The binder covered a mostly loop-built surface of a DUF2513 domain-containing protein from the Rhizobium/Agrobacterium group. One stretch of this surface was rich in glycine, and another carried neighboring lysines. All structures and binding effects described here were computed, not measured.

Target sequence: MTRDMALVRELLLRLETTEIDGPGGLLLTGSSPEVAVEGYRDDVIHYHLHLLDDAGFLMPLRIKKQPSISVTFRGLSWSGHEFLDSVRRKDVWDHTNAILKKAGGGTFEIAKAVAVAYISEQLSSQFGIALKK

The starting design was a 67-residue minibinder that met the target with two helices: MSLTEQLIEAFEAIFEKLDAELERTLRELQEVDRRGGDERRARFLRRLAQRIFHRIYVVNQAIEALQ

Computed backbone of the complex, before any changes:
Amino acid sequence: MTRDMALVRELLLRLETTEIDGPGGLLLTGSSPEVAVEGYRDDVIHYHLHLLDDAGFLMPLRIKKQPSISVTFRGLSWSGHEFLDSVRRKDVWDHTNAILKKAGGGTFEIAKAVAVAYISEQLSSQFGIALKK
Amino acid sequence: MSLTEQLIEAFEAIFEKLDAELERTLRELQEVDRRGGDERRARFLRRLAQRIFHRIYVVNQAIEALQ
């Protein structure tokens, strides 16, 4: 199953506003209503929840004996917030995604770098500031 | 073995039962979701899974407090 960066962005957007009720956090699966994304199967969403956790975009669960099967949500981590902020705007994301697809994929670091470069170019054009000579 | 170690072992046994129960609950939820059309059952299983996880979290806190 391949990594879908558009789904990653959509999940982070939904998780940012997801309420956490009770200690230990919210238990999530690919079928959880909090992470439902139209056009994506539950198993694809489930796989991407694990990818977000593996990437360190979710706050780590601080317990010694981890359950054998689950993804828990206690909030976005610092790096999860930073990545989401870099690609939050739709125009930034559309530009970034188009470049990643043309390149045959990319990493979270490359996606963030492309997004920042696009924002910098817009700021230069919009405010008449020469960022590079 | 000390009394503290005996209590930790008892809590670890409780964890193992809760972990197995959580796994069964999540597998049943996956099956209900695959079939579709039974949203009330799916909602019940999600709430049950959440309760089991809360108990797992509490058991972890108890073990940590004994260490």

## Mutant 1: Arg46Met

Binder Arg46, in helix 2, lay against target Pro33. Replacing it with methionine was predicted to impair binding. Met46 touched target Ser31 and Ser32 instead, and binder Gln50 lost its hold on target Gly25 and Leu26. The shift may have unsettled this part of the interface, and the starting design was kept.

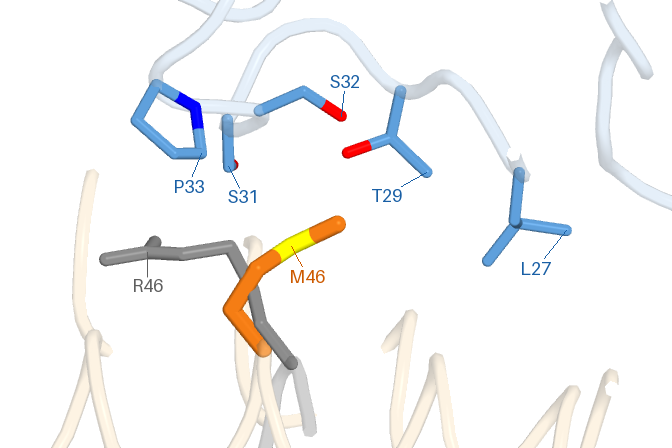
Arg46Met near target Ser31, Ser32 and Pro33, with the old side chain gray, the new one orange and target residues blue. Dashes in these pictures mark polar contacts in a single prediction; a bond that most other predictions lack is treated as absent in the text.

## Mutant 2: Glu12Tyr

Binder Glu12, in helix 1, rested on target Lys65. Tyrosine left predicted binding about the same and was not adopted. The ring lay on target Lys64, while binder Asp19 gained a salt bridge to Lys65 but lost a hydrogen bond to the target Ser68 backbone. Gains and losses probably cancelled.

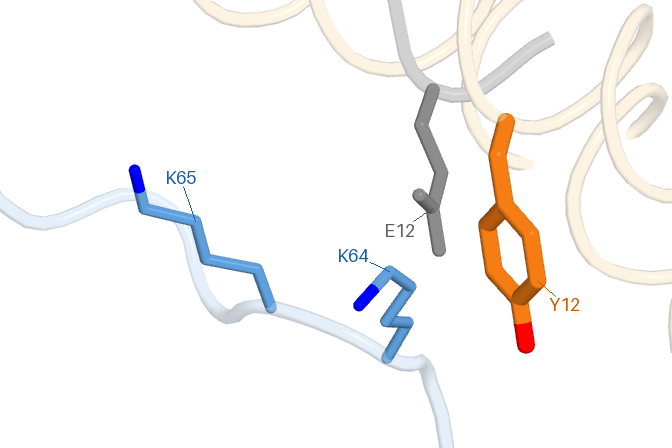
Glu12Tyr beside target Lys64 and Lys65.

## Mutant 3: Phe15Tyr

Binder Phe15, in helix 1, contacted target Lys65 and Gln66. The tyrosine mutant was superior by the score and became the best design so far. Tyr15 leaned on target Lys64 and hydrogen-bonded to the Lys65 backbone, while binder Glu12 and Asp19 formed salt bridges to Lys64 and Lys65, respectively. The added hydroxyl likely let the ring anchor this loop through its backbone.

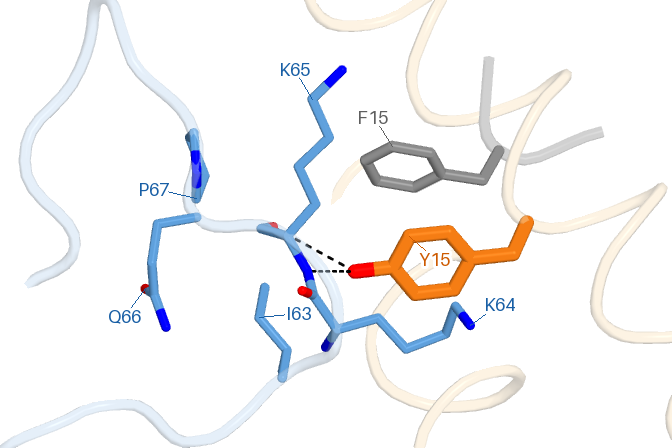
Phe15Tyr along the target loop from Ile63 to Pro67.

## Mutant 4: Leu29Ile/Gln30Gly/Gln50Glu/Phe53Tyr

In helix 1, binder Leu29 grazed target Thr29, and Gln30 met target Ile69. In helix 2, Gln50 hydrogen-bonded to the backbone of target Gly25 and Leu27, and Phe53 nestled among target Gly24, Leu27, Leu61, Pro67 and Thr72. The combination was strongly disfavored by the calculation, which could not place the binder reliably. Glutamate lacks glutamine's amide donor, and tyrosine brings a hydroxyl into a largely nonpolar site, but neither could be blamed individually.

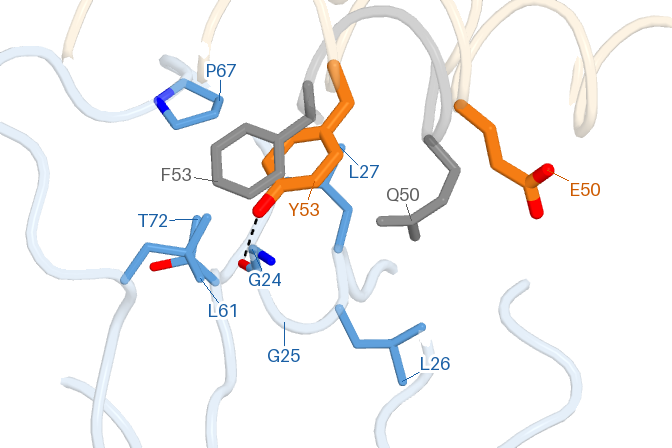
Phe53Tyr and Gln50Glu with target Gly25, Leu27, Leu61 and Pro67.

## Mutant 5: Arg27Gln/Arg46Lys/Gln50Ala/Phe53Tyr

Binder Arg27 touched target Ile69, and Arg46 hydrogen-bonded to target Ser31 and lay on Pro33. Gln50 and Phe53 sat as before. Predicted binding was far weaker, again without a dependable bound structure. Both this mutant and the previous one removed the Gln50 amide and introduced Tyr53, making those changes plausible but unseparated causes.

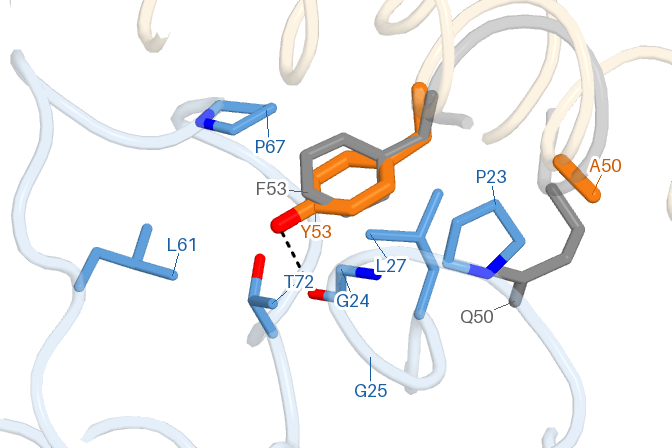
Phe53Tyr and Gln50Ala with target Gly24, Gly25, Leu27 and Leu61.

## Mutant 6: Gln50Met

Besides bonding to the target backbone, binder Gln50 rested against target Leu26. Methionine alone was expected to reduce affinity sharply. It touched target Leu26 and Leu27 but made neither hydrogen bond, and binder Phe53 lost contact with target Gly24 and Pro67. Nonpolar packing apparently could not replace an amide paired with exposed backbone.

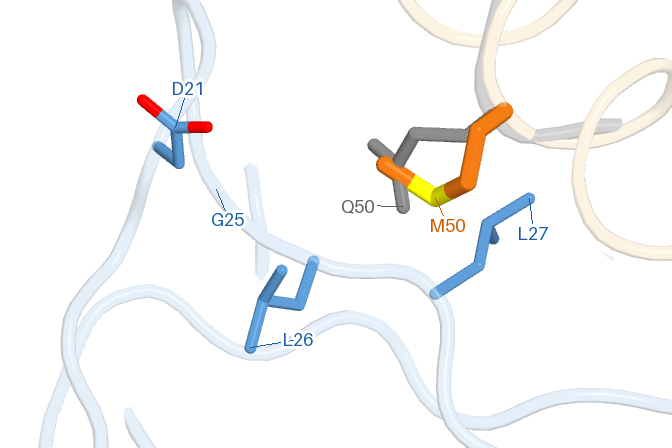
Gln50Met beside target Gly25, Leu26 and Leu27.

## Mutant 7: Tyr57Gln

Binder Tyr57, in helix 2, covered target Pro23, Gly24, Leu61 and Ile63. The glutamine mutant was far inferior by the score, and its position on the target was uncertain. A narrow, polar side chain presumably could not cover this nonpolar patch as a broad ring did.

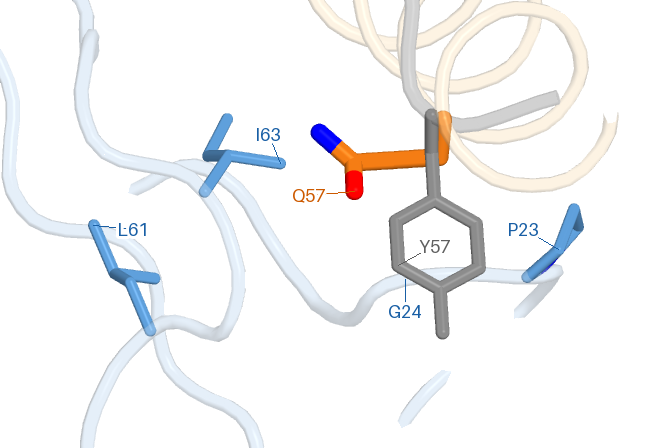
Tyr57Gln with target Pro23, Gly24, Leu61 and Ile63.

## Mutant 8: Gln50Val

Valine replaced the binder glutamine that bonded to the backbone of target Gly25 and Leu27. This was predicted to impair binding severely. Val50 only brushed Leu27, and binder Phe53 again lost target Gly24 and Pro67. With long and short nonpolar replacements faring alike, the missing hydrogen bonds were the likeliest explanation.

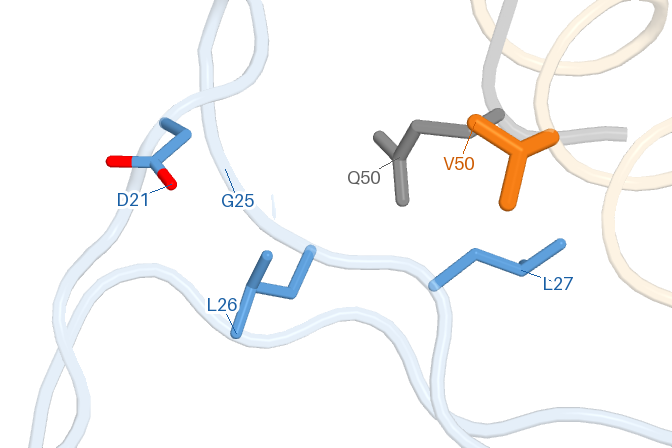
Gln50Val beside target Gly25, Leu26 and Leu27.

## Mutant 9: Asp19Phe

Binder Asp19, in helix 1, formed a salt bridge with target Lys65. Phenylalanine was expected to enhance affinity and joined Tyr15 in the best design so far. Its ring spread across target Lys65, Gln66 and Pro67, and binder Glu23 gained hydrogen bonds to the side chain and backbone of target Ser68. Covering the proline and the neighboring aliphatic carbons seemed worth more than an exposed ion pair.

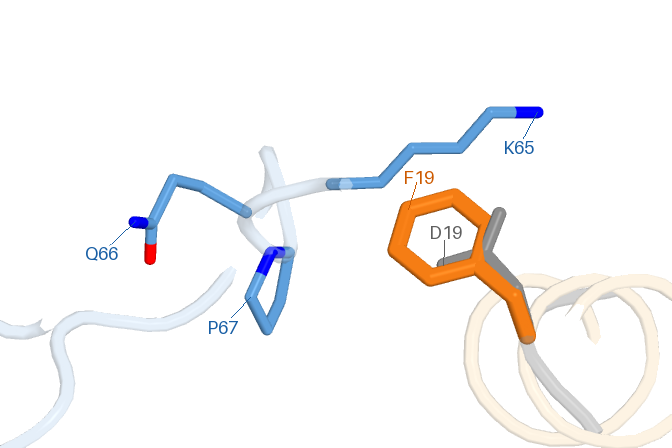
Asp19Phe against target Lys65, Gln66 and Pro67.

## Mutant 10: Glu12Asp/Glu16Asp/His54Asn/Ile56Thr

Binder Glu12 and Glu16 paired with target Lys64 and Lys65, respectively. In helix 2, His54 touched target Pro23 and hydrogen-bonded to the Asp21 backbone, while Ile56 had no consistent partner. The set was favored by the calculation, and all four substitutions were carried forward.

Asp12 kept the salt bridge and also packed against Lys64, and Asp16 reached both lysines. Asn54 retained only Pro23, and Thr56 stayed clear of the target. A closer fit to the lysines may have helped, although no single substitution could be credited.

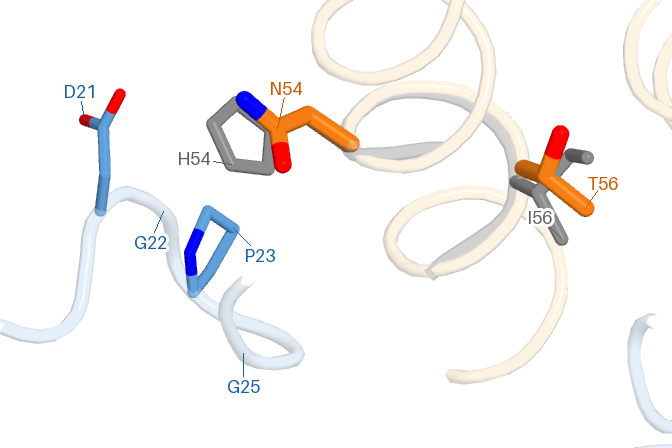
His54Asn and Ile56Thr, with target Asp21, Gly22, Pro23 and Gly25.

## Mutant 11: Asp16Tyr/Leu26Met/Arg46Gln/Phe53His

Binder Asp16 bridged both target lysines, Leu26 lay on target Ile69 and Ser70, and Arg46 engaged target Ser31 through Pro33. Phe53 filled its nonpolar site. Together, the substitutions made predicted binding much weaker.

Tyr16 touched the lysines without salt bridges, Met26 lay on target Leu27, Pro67 and Ile69, and Gln46 only skimmed its loop. His53 hydrogen-bonded to the target Gly24 backbone but lost Leu61, Pro67 and Thr72. Any of these losses could have contributed.

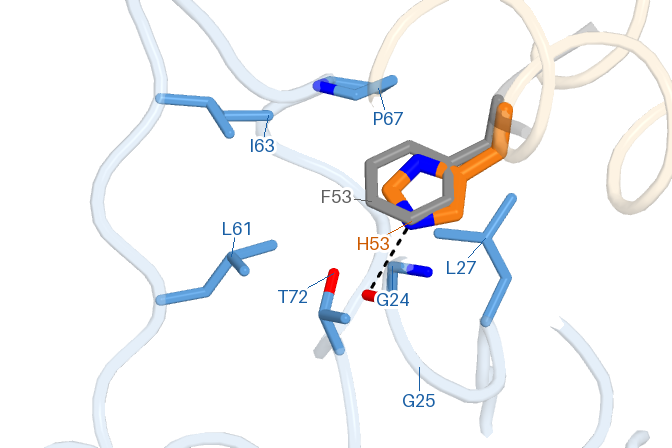
Phe53His among target Gly24, Leu27, Leu61, Pro67 and Thr72.

## Mutant 12: Phe19Gln

Binder Phe19 spanned target Lys65, Gln66 and Pro67. The calculation disfavored glutamine here. Gln19 reached only Lys65, which lost both its packing against binder Tyr15 and its salt bridge with Asp16. As the comparison with aspartate had suggested, this position appeared to prefer a broad nonpolar face.

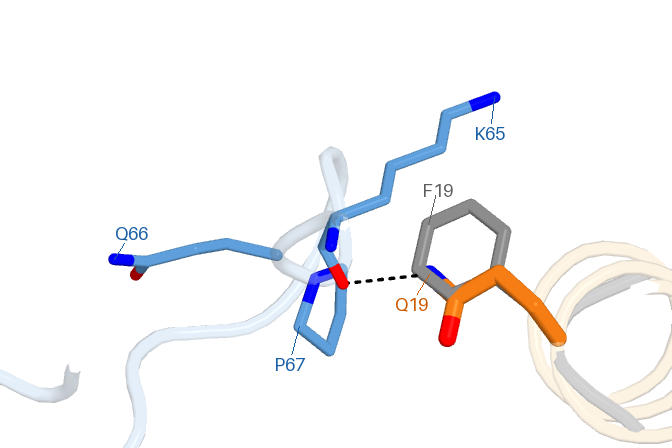
Phe19Gln against target Lys65, Gln66 and Pro67.

## Mutant 13: Phe19Gln/Gln30Val/Arg46His/Val58Ile

Binder Phe19 covered the target lysine loop, and Arg46 hydrogen-bonded to target Ser31. Gln30 lightly touched target His46 and Ile69, as Val58 did target Pro23. A large reduction in affinity was expected for this mutant.

Gln19 bonded to the target Lys65 backbone, and His46 of the binder bonded to target Ser32 and the Leu27 backbone. Val30 grazed Ile69, and Ile58 made no lasting contact. The drop exceeded that of Phe19Gln alone, suggesting an added cost among the other substitutions.

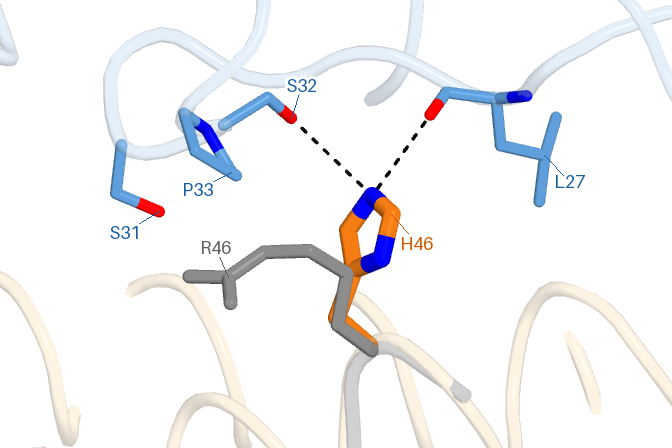
Arg46His near target Leu27, Ser31, Ser32 and Pro33.

## Mutant 14: Tyr15Val/Asp16Glu/Phe19Tyr/Phe53Met

Binder Tyr15, Asp16 and Phe19 together held target Lys64 through Pro67, while Phe53 sat among target Gly24, Leu27, Leu61, Pro67 and Thr72. The mutant was markedly inferior by the score. Val15 no longer reached the target, Glu16 paired only with Lys65, Tyr19 missed Pro67, and Met53 kept only Leu27. Removing the rings at positions 15 and 53 was a plausible cause, though neither change was isolated.

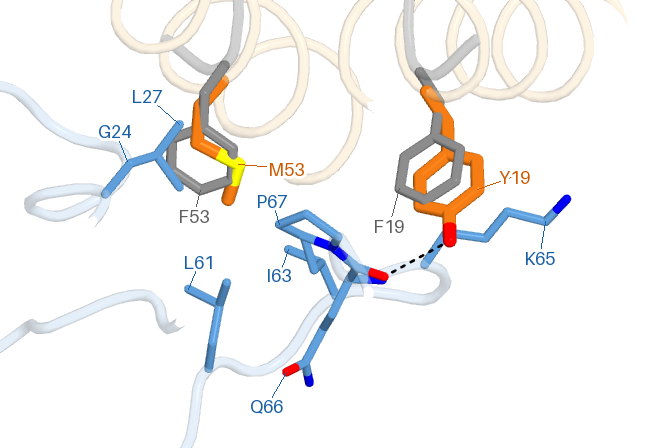
Phe53Met and Phe19Tyr with target Leu27, Leu61, Lys65 and Pro67.

## Mutant 15: Asp16Glu

Binder Asp16 formed salt bridges with target Lys64 and Lys65. Restoring glutamate had little effect on predicted binding, and aspartate was retained. Glu16 reached both lysines too, so either acid seemed adequate. This implied that Glu16Asp contributed little to the gain in mutant 10.

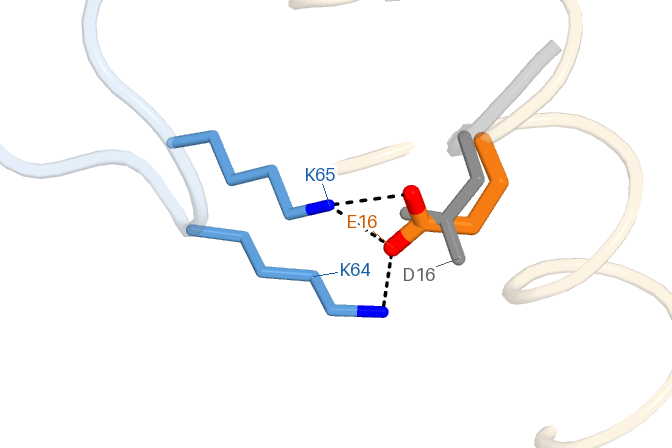
Asp16Glu with target Lys64 and Lys65.

## Mutant 16: Asp16Arg/Leu29Thr/Asp33Val/Glu64Asp

Binder Asp16 paired with the target lysines, and Asp33 hydrogen-bonded to target Ser31. Leu29 and Glu64 lay at the margins, near target Thr29 and Arg62, respectively. These substitutions were predicted to impair binding and were not kept. Arg16, Thr29 and Asp64 of the binder had no steady contacts, and Val33 touched Ser31 without a hydrogen bond. Charge repulsion between Arg16 and the lysines may have been part of the cost.

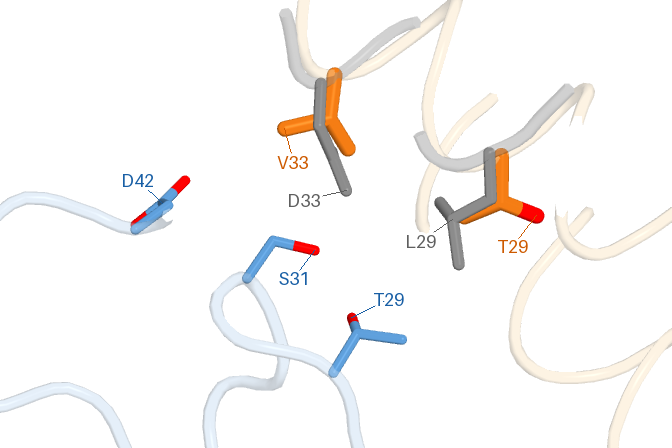
Asp33Val and Leu29Thr near target Thr29, Ser31 and Asp42.

## What the predictions favored

Mutant 10 was the best design overall, carrying Glu12Asp/Phe15Tyr/Glu16Asp/Asp19Phe/His54Asn/Ile56Thr. Its predicted binding was far stronger than that of the starting design, and its interface was modelled with confidence.

Final sequence: MSLTEQLIEAFDAIYDKLFAELERTLRELQEVDRRGGDERRARFLRRLAQRIFNRTYVVNQAIEALQ

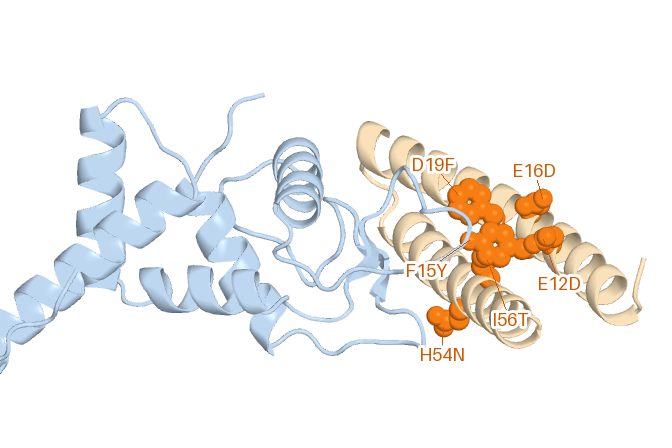
The final complex, with the target pale blue, the binder pale orange and side chains that differ from the start as orange spheres.

On binder helix 1, the predictions favored rings and acids around target Lys64 through Pro67. Tyr15 supplied a backbone hydrogen bond, and Phe19 supplied nonpolar cover. Either acid served at position 16, while position 12 had tolerated tyrosine in the starting design. Further along, binder Glu23 bonded to target Ser68, and Leu26 and Arg27 rested on target Ile69.

On helix 2, the predictions favored the Gln50 amide against the backbone of target Gly25 and Leu27, the Tyr57 ring over target Pro23, Leu61 and Ile63, and Arg46 beside target Ser31 through Pro33. Phe53 also appeared central, although it was only ever replaced alongside other residues.

The clearest things to avoid were nonpolar side chains at binder position 50 and glutamine at 57, followed by small or flexible polar residues at 19 and methionine at 46. Replacing Phe53 or putting a positive charge at 16 also looked unfavorable, on less direct evidence.